The binder covers a mostly helical patch on Hypoxic response protein 1, an archaeal protein. Leucines, alanines, an isoleucine and two tyrosines make the patch largely nonpolar, with several glutamates and an arginine along its edges. All structures and binding changes described here come from computation, not from the lab.

Target sequence: MKVKDFMSKKIVSLDINSKLEEVARVMGERRIGSIVITEEGKPKGIITERDMVIKVIAKGLDYRNLKAKDIMSYPLITINKERSLEEAAEVMLTKGIRRLIVMDEKGEMVGIITTSDLARSLAKEENLLLRAIAMYYEEGY

Starting binder: SEEEEEIKRIVEVFKELMKRFPGAEESIIKLLKAVAEGAPEEEIAKILLEMKDPDLMIYAYVLSKRLPKDPEELERIIEKLKE

Modelled complex:
């Protein structure tokens, strides 16, 4: 199974100078856990819901004075769309992250793959216990 | 060789899994032994459920797909993980 077979092709992005309030609003309105941050239309970094908790709320920062560039994770951690799910899992495990930016051979961003997408590989199995594990994972994350 | 390098990489990946999930070493070894013995997916699923950590279950299952099909190579991986 390859990354391109399980990745999300719908990428939501905001400019590097966007207010953090706007980043949070878009996350809530679109019900998404991450937003790609662009500079002049090019992917530069990423912000996750966990970043909001760890980098802002837990540190007691005034979010109203922050922009996407102040919080984003960079450089992007990427994987080629033709790589295996096993390789994606290895990168997520070794880097301690739950999502990767998916790139094509031309270096263009074509998707996002997450640990929830890895869980969906279990849902394709005919075994009911494996499907139950996948459903439990998706409900809790 | 390419095969020896892949075995080393697999061992390193599973060592990282054990480091990230302390206390899971026995259940991970049990999984690898079941794969080496050609256990059916129902047996594999039961081993995964015994791990009780959803992230560990997903990583262990997905990473187990990298394991070689040759039982002798699998046993070498298991031996290296016990070192």
């Amino acid at each position: 199974m390859k990354v391109k077979d399980f990745m999300s092709k719908k990428i939501v992005s905001l400019d590097i100078n966007s207010k953090l309030e706007e980043v949070a609003r878009v996350m809530g309105e679109r019900r998404i856990g991450s937003i790609v941050i662009t500079e002049e239309g090019k992917p530069k970094g990423i912000i996750t819901e966990r970043d909001m908790v760890i980098k802002v709320i837990a540190k007691g920062l005034d979010y109203r004075n922050l922009k996407a560039k102040d919080i984003m994770s960079y450089p992007l951690i990427t994987i080629n769309k033709e790589r295996s799910l096993e390789e994606a899992a290895e990168v997520m495990l070794t880097k301690g992250i739950r999502r990767l930016i998916v790139m094509d051979e031309k270096g263009e961003m074509v998707g996002i793959i997450t640990t929830s997408d890895l869980a969906r590989s279990l849902a394709k199995e005919e075994n009911l216990l494996l499907r139950a594990i996948a459903m439990y994972y998706e409900e809790g994350y | 060789s390419e095969e020896e390098e892949e075995i080393k990489r697999i061992v390193e990946v599973f060592k990282e899994l054990m480091k990230r999930f302390p206390g899971a070493e026995e259940s991970i070894i049990k999984l690898l032994k079941a794969v080496a013995e050609g256990a059916p997916e129902e047996e594999i699923a039961k081993i995964l459920l015994e791990m009780k950590d959803p992230d560990l279950m997903i990583y262990a299952y997905v990473l187990s797909k990298r394991l070689p099909k040759d039982p002798e190579e699998l046993e070498r991986i298991i031996e290296k993980l016990k070192e």

The minibinder has 83 residues and meets the target with helices 1, 3 and 4. Every residue numbered above 83 below is the target's; the rest are the binder's. Each round mutates the baseline, meaning the best design so far.

## Round 1: I58N/Y59V

In two words, the prediction for I58N/Y59V is much worse. On binder helix 4, Ile58 rests against the target's Leu118, Ala119, Leu122 and Tyr137, and Tyr59 against Ala89, Met92 and Leu93. The variant cannot be placed reliably, perhaps because a polar amide and a short valine serve these greasy surfaces poorly.

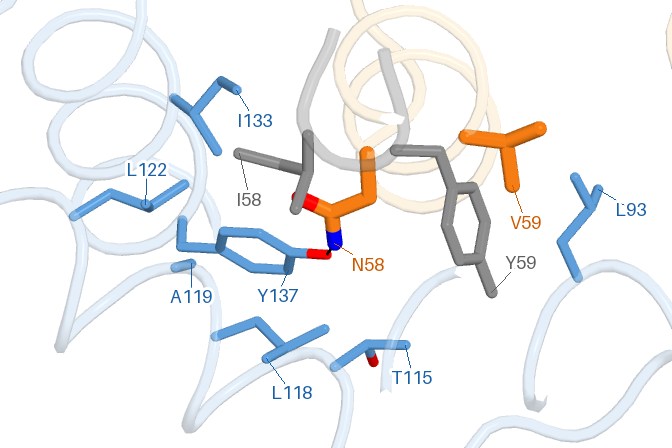
I58N/Y59V near Leu93, Leu118 and Tyr137, with old side chains gray, new ones orange and target residues blue. Each close-up shows one of several predicted models, with close polar atoms joined by dashes; the discussion ignores those that don't recur across predictions.

## Round 2: E41L/I58V

Relative to the baseline, E41L/I58V strengthens the predicted association. Glu41, on helix 3, sits near the target's like-charged Glu125; leucine removes that likely repulsion and lies against Glu125 and Asn127. Val58 gives up Leu122 but keeps its other partners, and binder Glu42 gains a hydrogen bond to Asn127. Both mutations carry forward, their separate effects unknown.

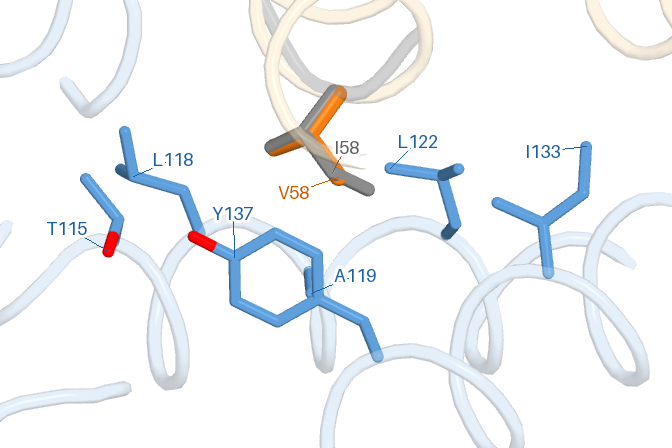
I58V beside Leu118, Ala119, Leu122 and Tyr137.

## Round 3: Y59L/Y61L/P68Y/E75K

The Y59L/Y61L/P68Y/E75K mutations severely compromise predicted affinity. Leu59 retains only the target's Ala89. On the same helix, Tyr61 touches Leu122, Glu125 and Leu130 and hydrogen-bonds to Glu125, whereas Leu61 reaches only Leu122. Positions 68 and 75 make no lasting target contact, so the lost rings are the likelier cause.

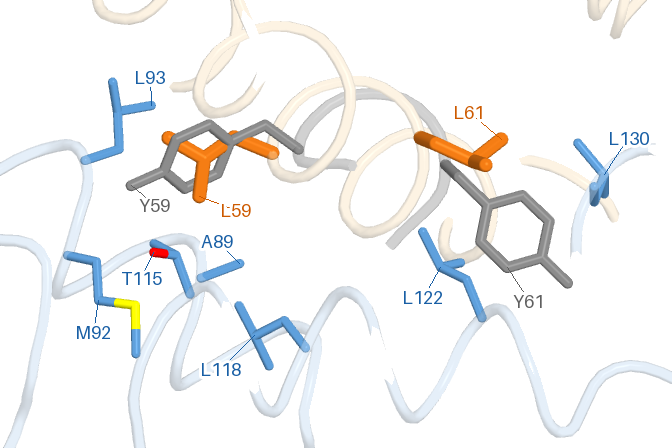
Y59L/Y61L with Ala89, Leu93, Leu122 and Leu130.

## Round 4: E5K/L41A

With E5K/L41A, the binder is expected to bind less avidly. Position 5, on helix 1, stays clear of the target. Ala41 keeps Asn127 but loses Glu125, and Glu42's hydrogen bond disappears. Alanine is uncharged too, which suggests that leucine's reach also matters.

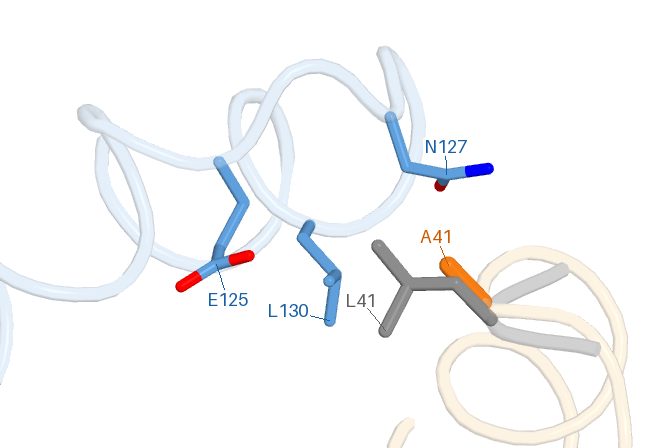
L41A near Glu125, Asn127 and Leu130.

## Round 5: L49F/M57D

Once L49F/M57D is made, the modelled grip is far looser. Phe49, on helix 3, keeps leucine's partners, the target's Leu129 and Ile133. Met57, on helix 4, leans on Ile133, which aspartate only grazes, and binder Asp55 loses its hydrogen bond to Tyr137. A charge beside this nonpolar surface is probably costly.

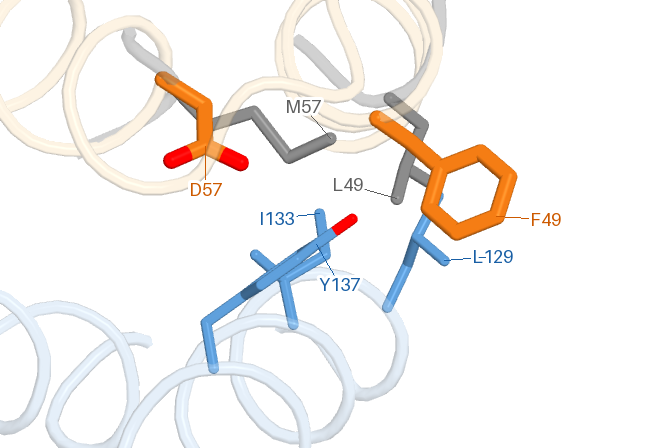
L49F/M57D with Leu129, Ile133 and Tyr137.

## Round 6: E16P/R20P/L48Q/Y61D

The computed verdict on E16P/R20P/L48Q/Y61D is much worse. No dependable binding arrangement emerges. Glu16 and Arg20 normally cover the target's Leu93, and prolines could disrupt their helix. Gln48 adds polarity near Ile133, while Asp61 swaps a hydrogen-bond donor for a charge that could repel Glu125.

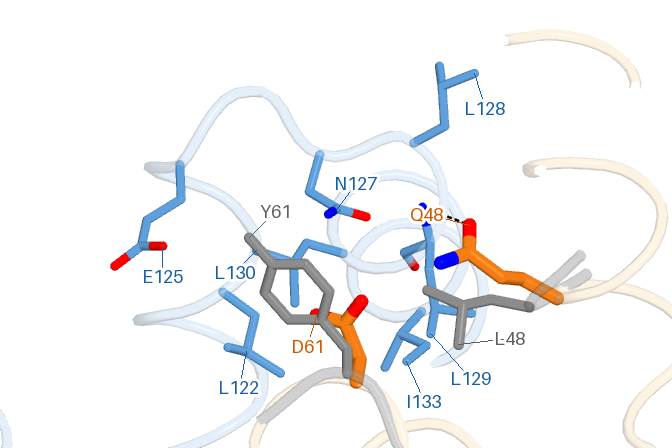
Y61D/L48Q near Leu122, Glu125, Leu130 and Ile133.

## Round 7: Y59F/V62I

Compared with the baseline, Y59F/V62I strengthens the modelled association. Phe59 keeps the target's Ala89, Met92 and Leu93 and adds Thr115, so the hydroxyl looks dispensable. Ile62, a turn along helix 4, keeps Leu85 and Glu86 and trades Ala89 for Leu122. The pair may fit this nonpolar surface more snugly, and both join the baseline.

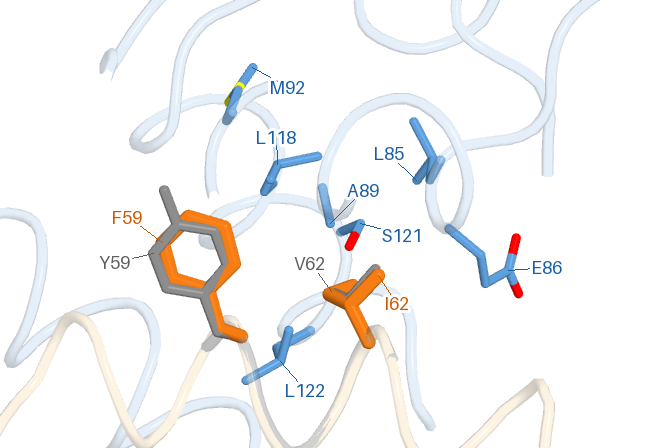
V62I/Y59F among Leu85, Ala89, Met92 and Leu122.

## Round 8: E16L/L17W

The E16L/L17W mutations sharply reduce predicted affinity. In the baseline, both helix 1 residues touch the target's Leu93, and Glu16 also meets Thr94. Tryptophan may be too bulky here, but the variant's position is too uncertain to tell.

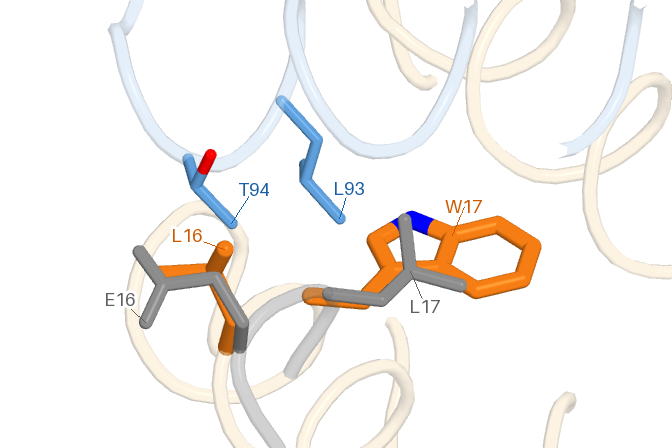
E16L/L17W, overlaid on the earlier design's pose, beside Leu93 and Thr94.

## Round 9: F59L/L63A

With F59L/L63A, the binder is predicted to bind far less avidly. Leu59 keeps all of phenylalanine's partners. Leu63, on helix 4, covers the target's Ala89 and Glu90, whereas alanine merely brushes Leu93. Binder Glu16 and Arg20 also leave Leu93. Shrinking two neighbouring side chains plausibly leaves this region underfilled.

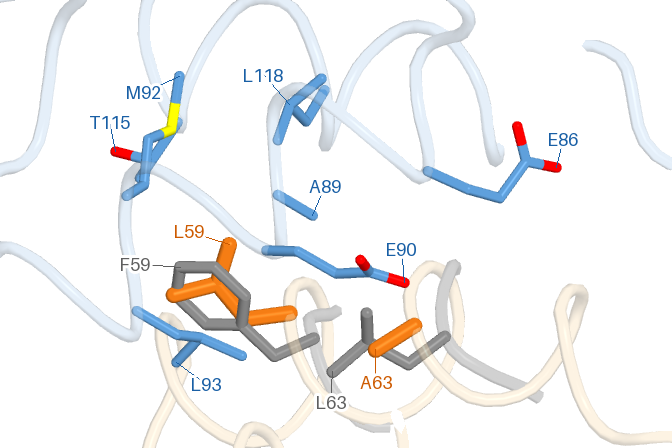
F59L/L63A with Ala89, Glu90, Met92 and Leu93.

## Round 10: L41F/M57Y

Once L41F/M57Y is made, the expected hold on the target is much weaker. Phe41 retains the target's Asn127 and Leu130; Tyr57 keeps Ile133 and exchanges Tyr136 for Leu122 and Tyr137. Despite new hydrogen bonds elsewhere, binder Ala45 loses Leu130 and Lys46 loses Leu129, hinting that the rings displace helix 3.

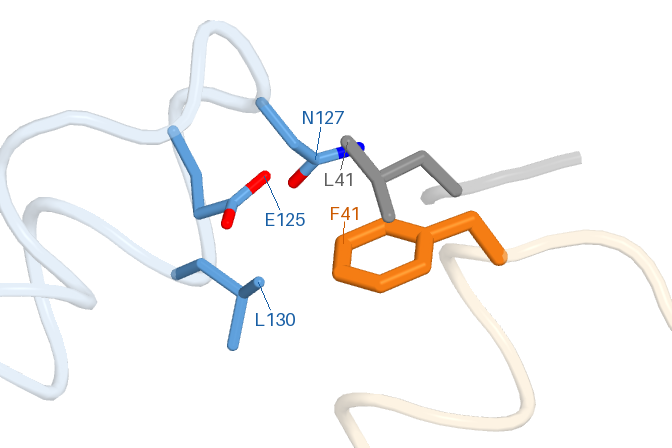
L41F beside Glu125, Asn127 and Leu130.

## Round 11: E16L/R20L/L48F/K52M

Summed up, E16L/R20L/L48F/K52M is predicted to be far worse. Leu16 and Leu20 preserve the contacts around the target's Leu93, and loop position 52 has no steady partner. On helix 3, however, Phe48 meets Leu129 instead of Ile133. The binder shifts, and its Leu41 and Ala45 lose Leu130, possibly to accommodate the ring.

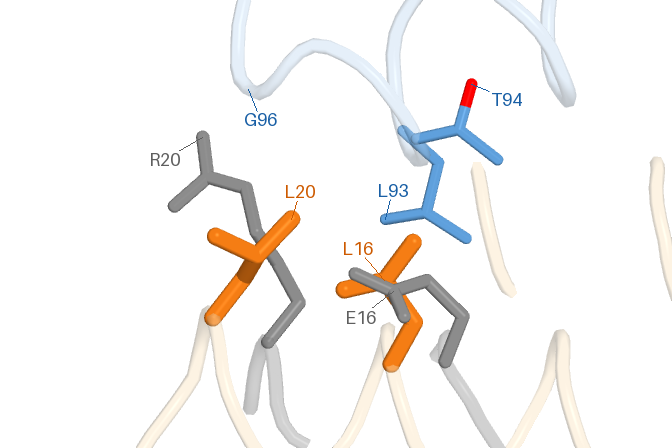
R20L/E16L near Leu93, Thr94 and Gly96.

## Round 12: L17I/L41F/A45E/K52E

Against the baseline, L17I/L41F/A45E/K52E greatly weakens the computed association. Ile17 still touches the target's Leu93, and position 52 remains uninvolved. Phe41 moves from Asn127 and Leu130 to Glu126. Ala45 nestles against Leu129 and Leu130, but glutamate meets Leu128 instead, and binder Leu48 loses Ile133. Bulk and charge seem to unseat helix 3.

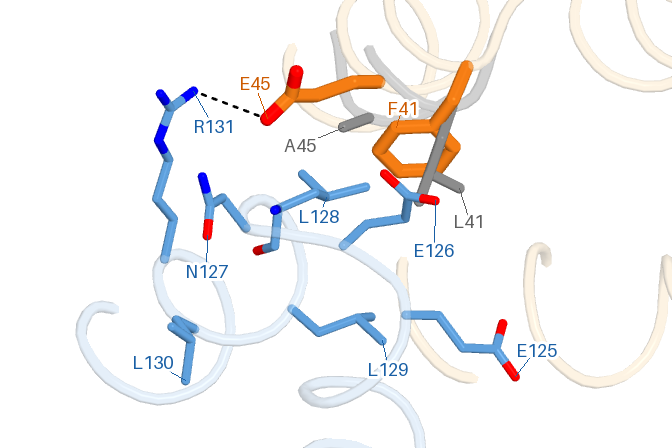
A45E/L41F along Glu126, Leu128, Leu129 and Leu130.

## Round 13: M57W/Y61E

The M57W/Y61E mutations badly compromise expected affinity. The complex has no trustworthy geometry. Tryptophan may crowd methionine's place against the target's Ile133 and Tyr136, while Glu61 removes the ring and could bring a negative charge up to Glu125.

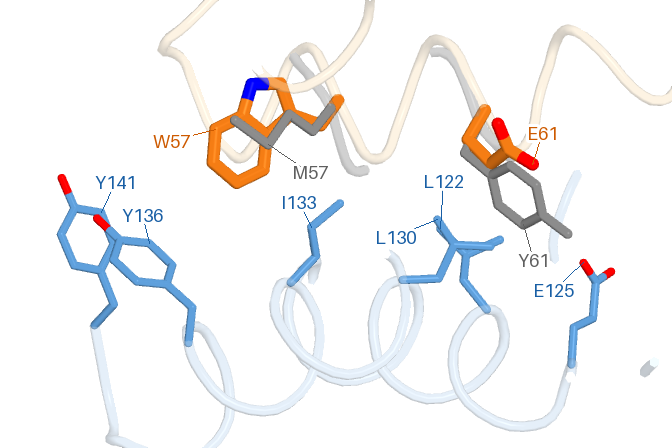
Y61E/M57W with Leu122, Glu125, Ile133 and Tyr136.

## Round 14: R9L/L49W/Y61I/I62A

With R9L/L49W/Y61I/I62A, predicted binding is far less avid. Again the binder's placement is unresolved. Arg9, on helix 1, only skims the target's Glu90, but Trp49 adds bulk by Leu129 and Ile133, Ile61 cannot hydrogen-bond to Glu125, and Ala62 offers little to Leu85 and Leu122. Any of these could contribute.

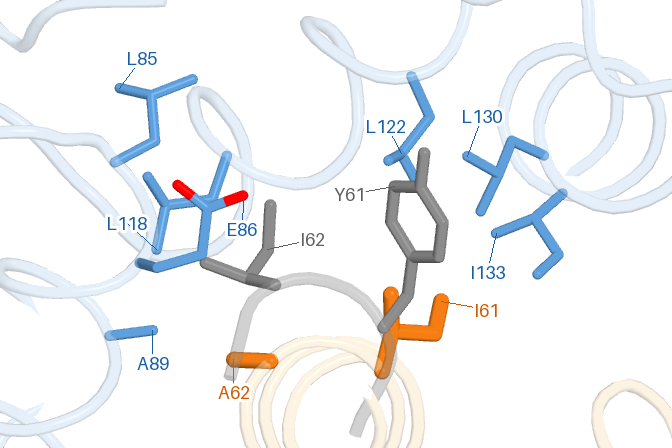
Y61I/I62A near Leu85, Leu122 and Leu130.

## Round 15: L48Y/D53G

Once L48Y/D53G is made, the computed grip slackens greatly. No convincing bound structure results. Tyrosine may overfill Leu48's spot against the target's Ile133. Asp53 has no stable target contact, but glycine could loosen the loop leading into helix 4.

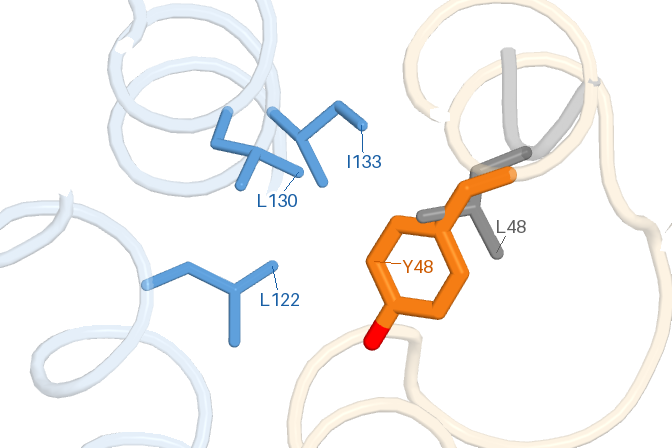
L48Y, overlaid on the earlier design's pose, near Leu122, Leu130 and Ile133.

## Round 16: L41A/V58I

In a word, the forecast for L41A/V58I is worse. Ala41 loses the target's Leu130. Ile58 regains Leu122, yet binder Phe59 loses Leu93 and Leu49 loses Leu129. The echo of round 4 points toward Ala41, although isoleucine's own effect stays unresolved.

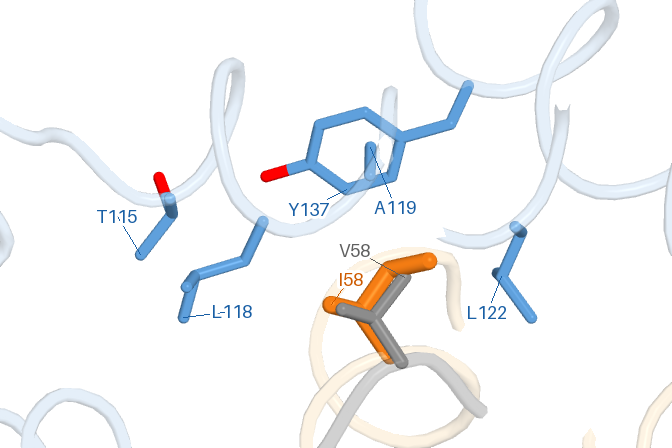
V58I with Leu118, Ala119, Leu122 and Tyr137.

## Round 17: E6L/V13I/R66M/L74I

Relative to the baseline, E6L/V13I/R66M/L74I strengthens the predicted association. Positions 6 and 74 lie off the interface, and Ile13, on helix 1, touches the target's Glu90 as valine does. Met66, on helix 4, keeps Glu86 but forfeits arginine's salt bridge to Glu90; Glu42's hydrogen bond also goes. These contacts do not explain the gain. All four mutations are kept.

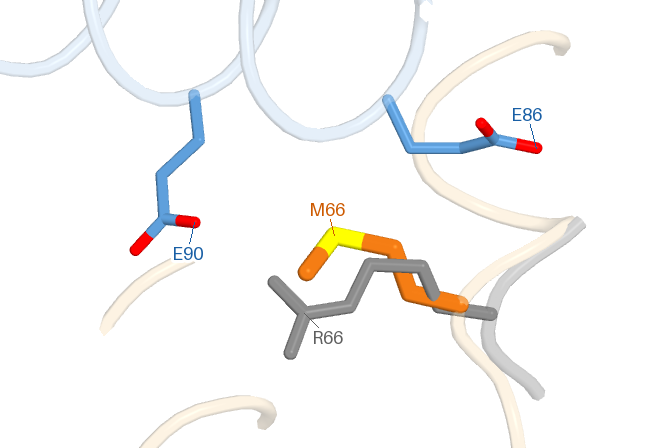
R66M beside Glu86 and Glu90.

## What the target wants

Round 17 gives the best design, predicted to bind far better than the start, with a confidently modelled interface. It carries E6L/V13I/E41L/I58V/Y59F/V62I/R66M/L74I.

Final binder: SEEEELIKRIVEIFKELMKRFPGAEESIIKLLKAVAEGAPLEEIAKILLEMKDPDLMVFAYILSKMLPKDPEEIERIIEKLKE

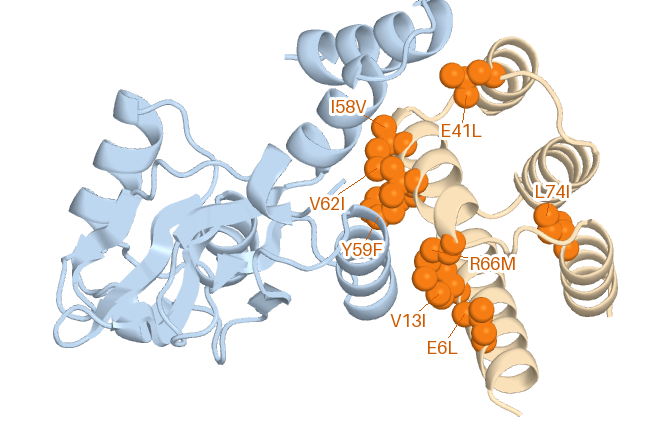
The final complex, target pale blue and binder pale orange, with side chains that differ from the start as orange spheres.

Because mutations always come in groups, each position's preference is an inference. The predictions favor a nonpolar core on binder helix 4: methionine at 57, a branched aliphatic residue at 58, an aromatic ring at 59, isoleucine at 62 and leucine at 63. Tyr61 supplies both a ring and a hydrogen bond to the target's Glu125, and every variant replacing it fares far worse.

On helix 3, they favor leucines at 41, 48 and 49 and a small Ala45, facing the target's Asn127, Leu129, Leu130 and Ile133. Binder Glu16, Leu17 and Arg20 cover Leu93. The final model also has salt bridges from Arg9 to Glu90, Asp55 to Arg98 and Lys65 to Glu125, though none is tested alone.

The predictions argue against acidic binder residues near Glu125 or the nonpolar patch, shrinking Leu41 or the helix 4 core, and putting large rings at 17, 41, 48, 49 or 57.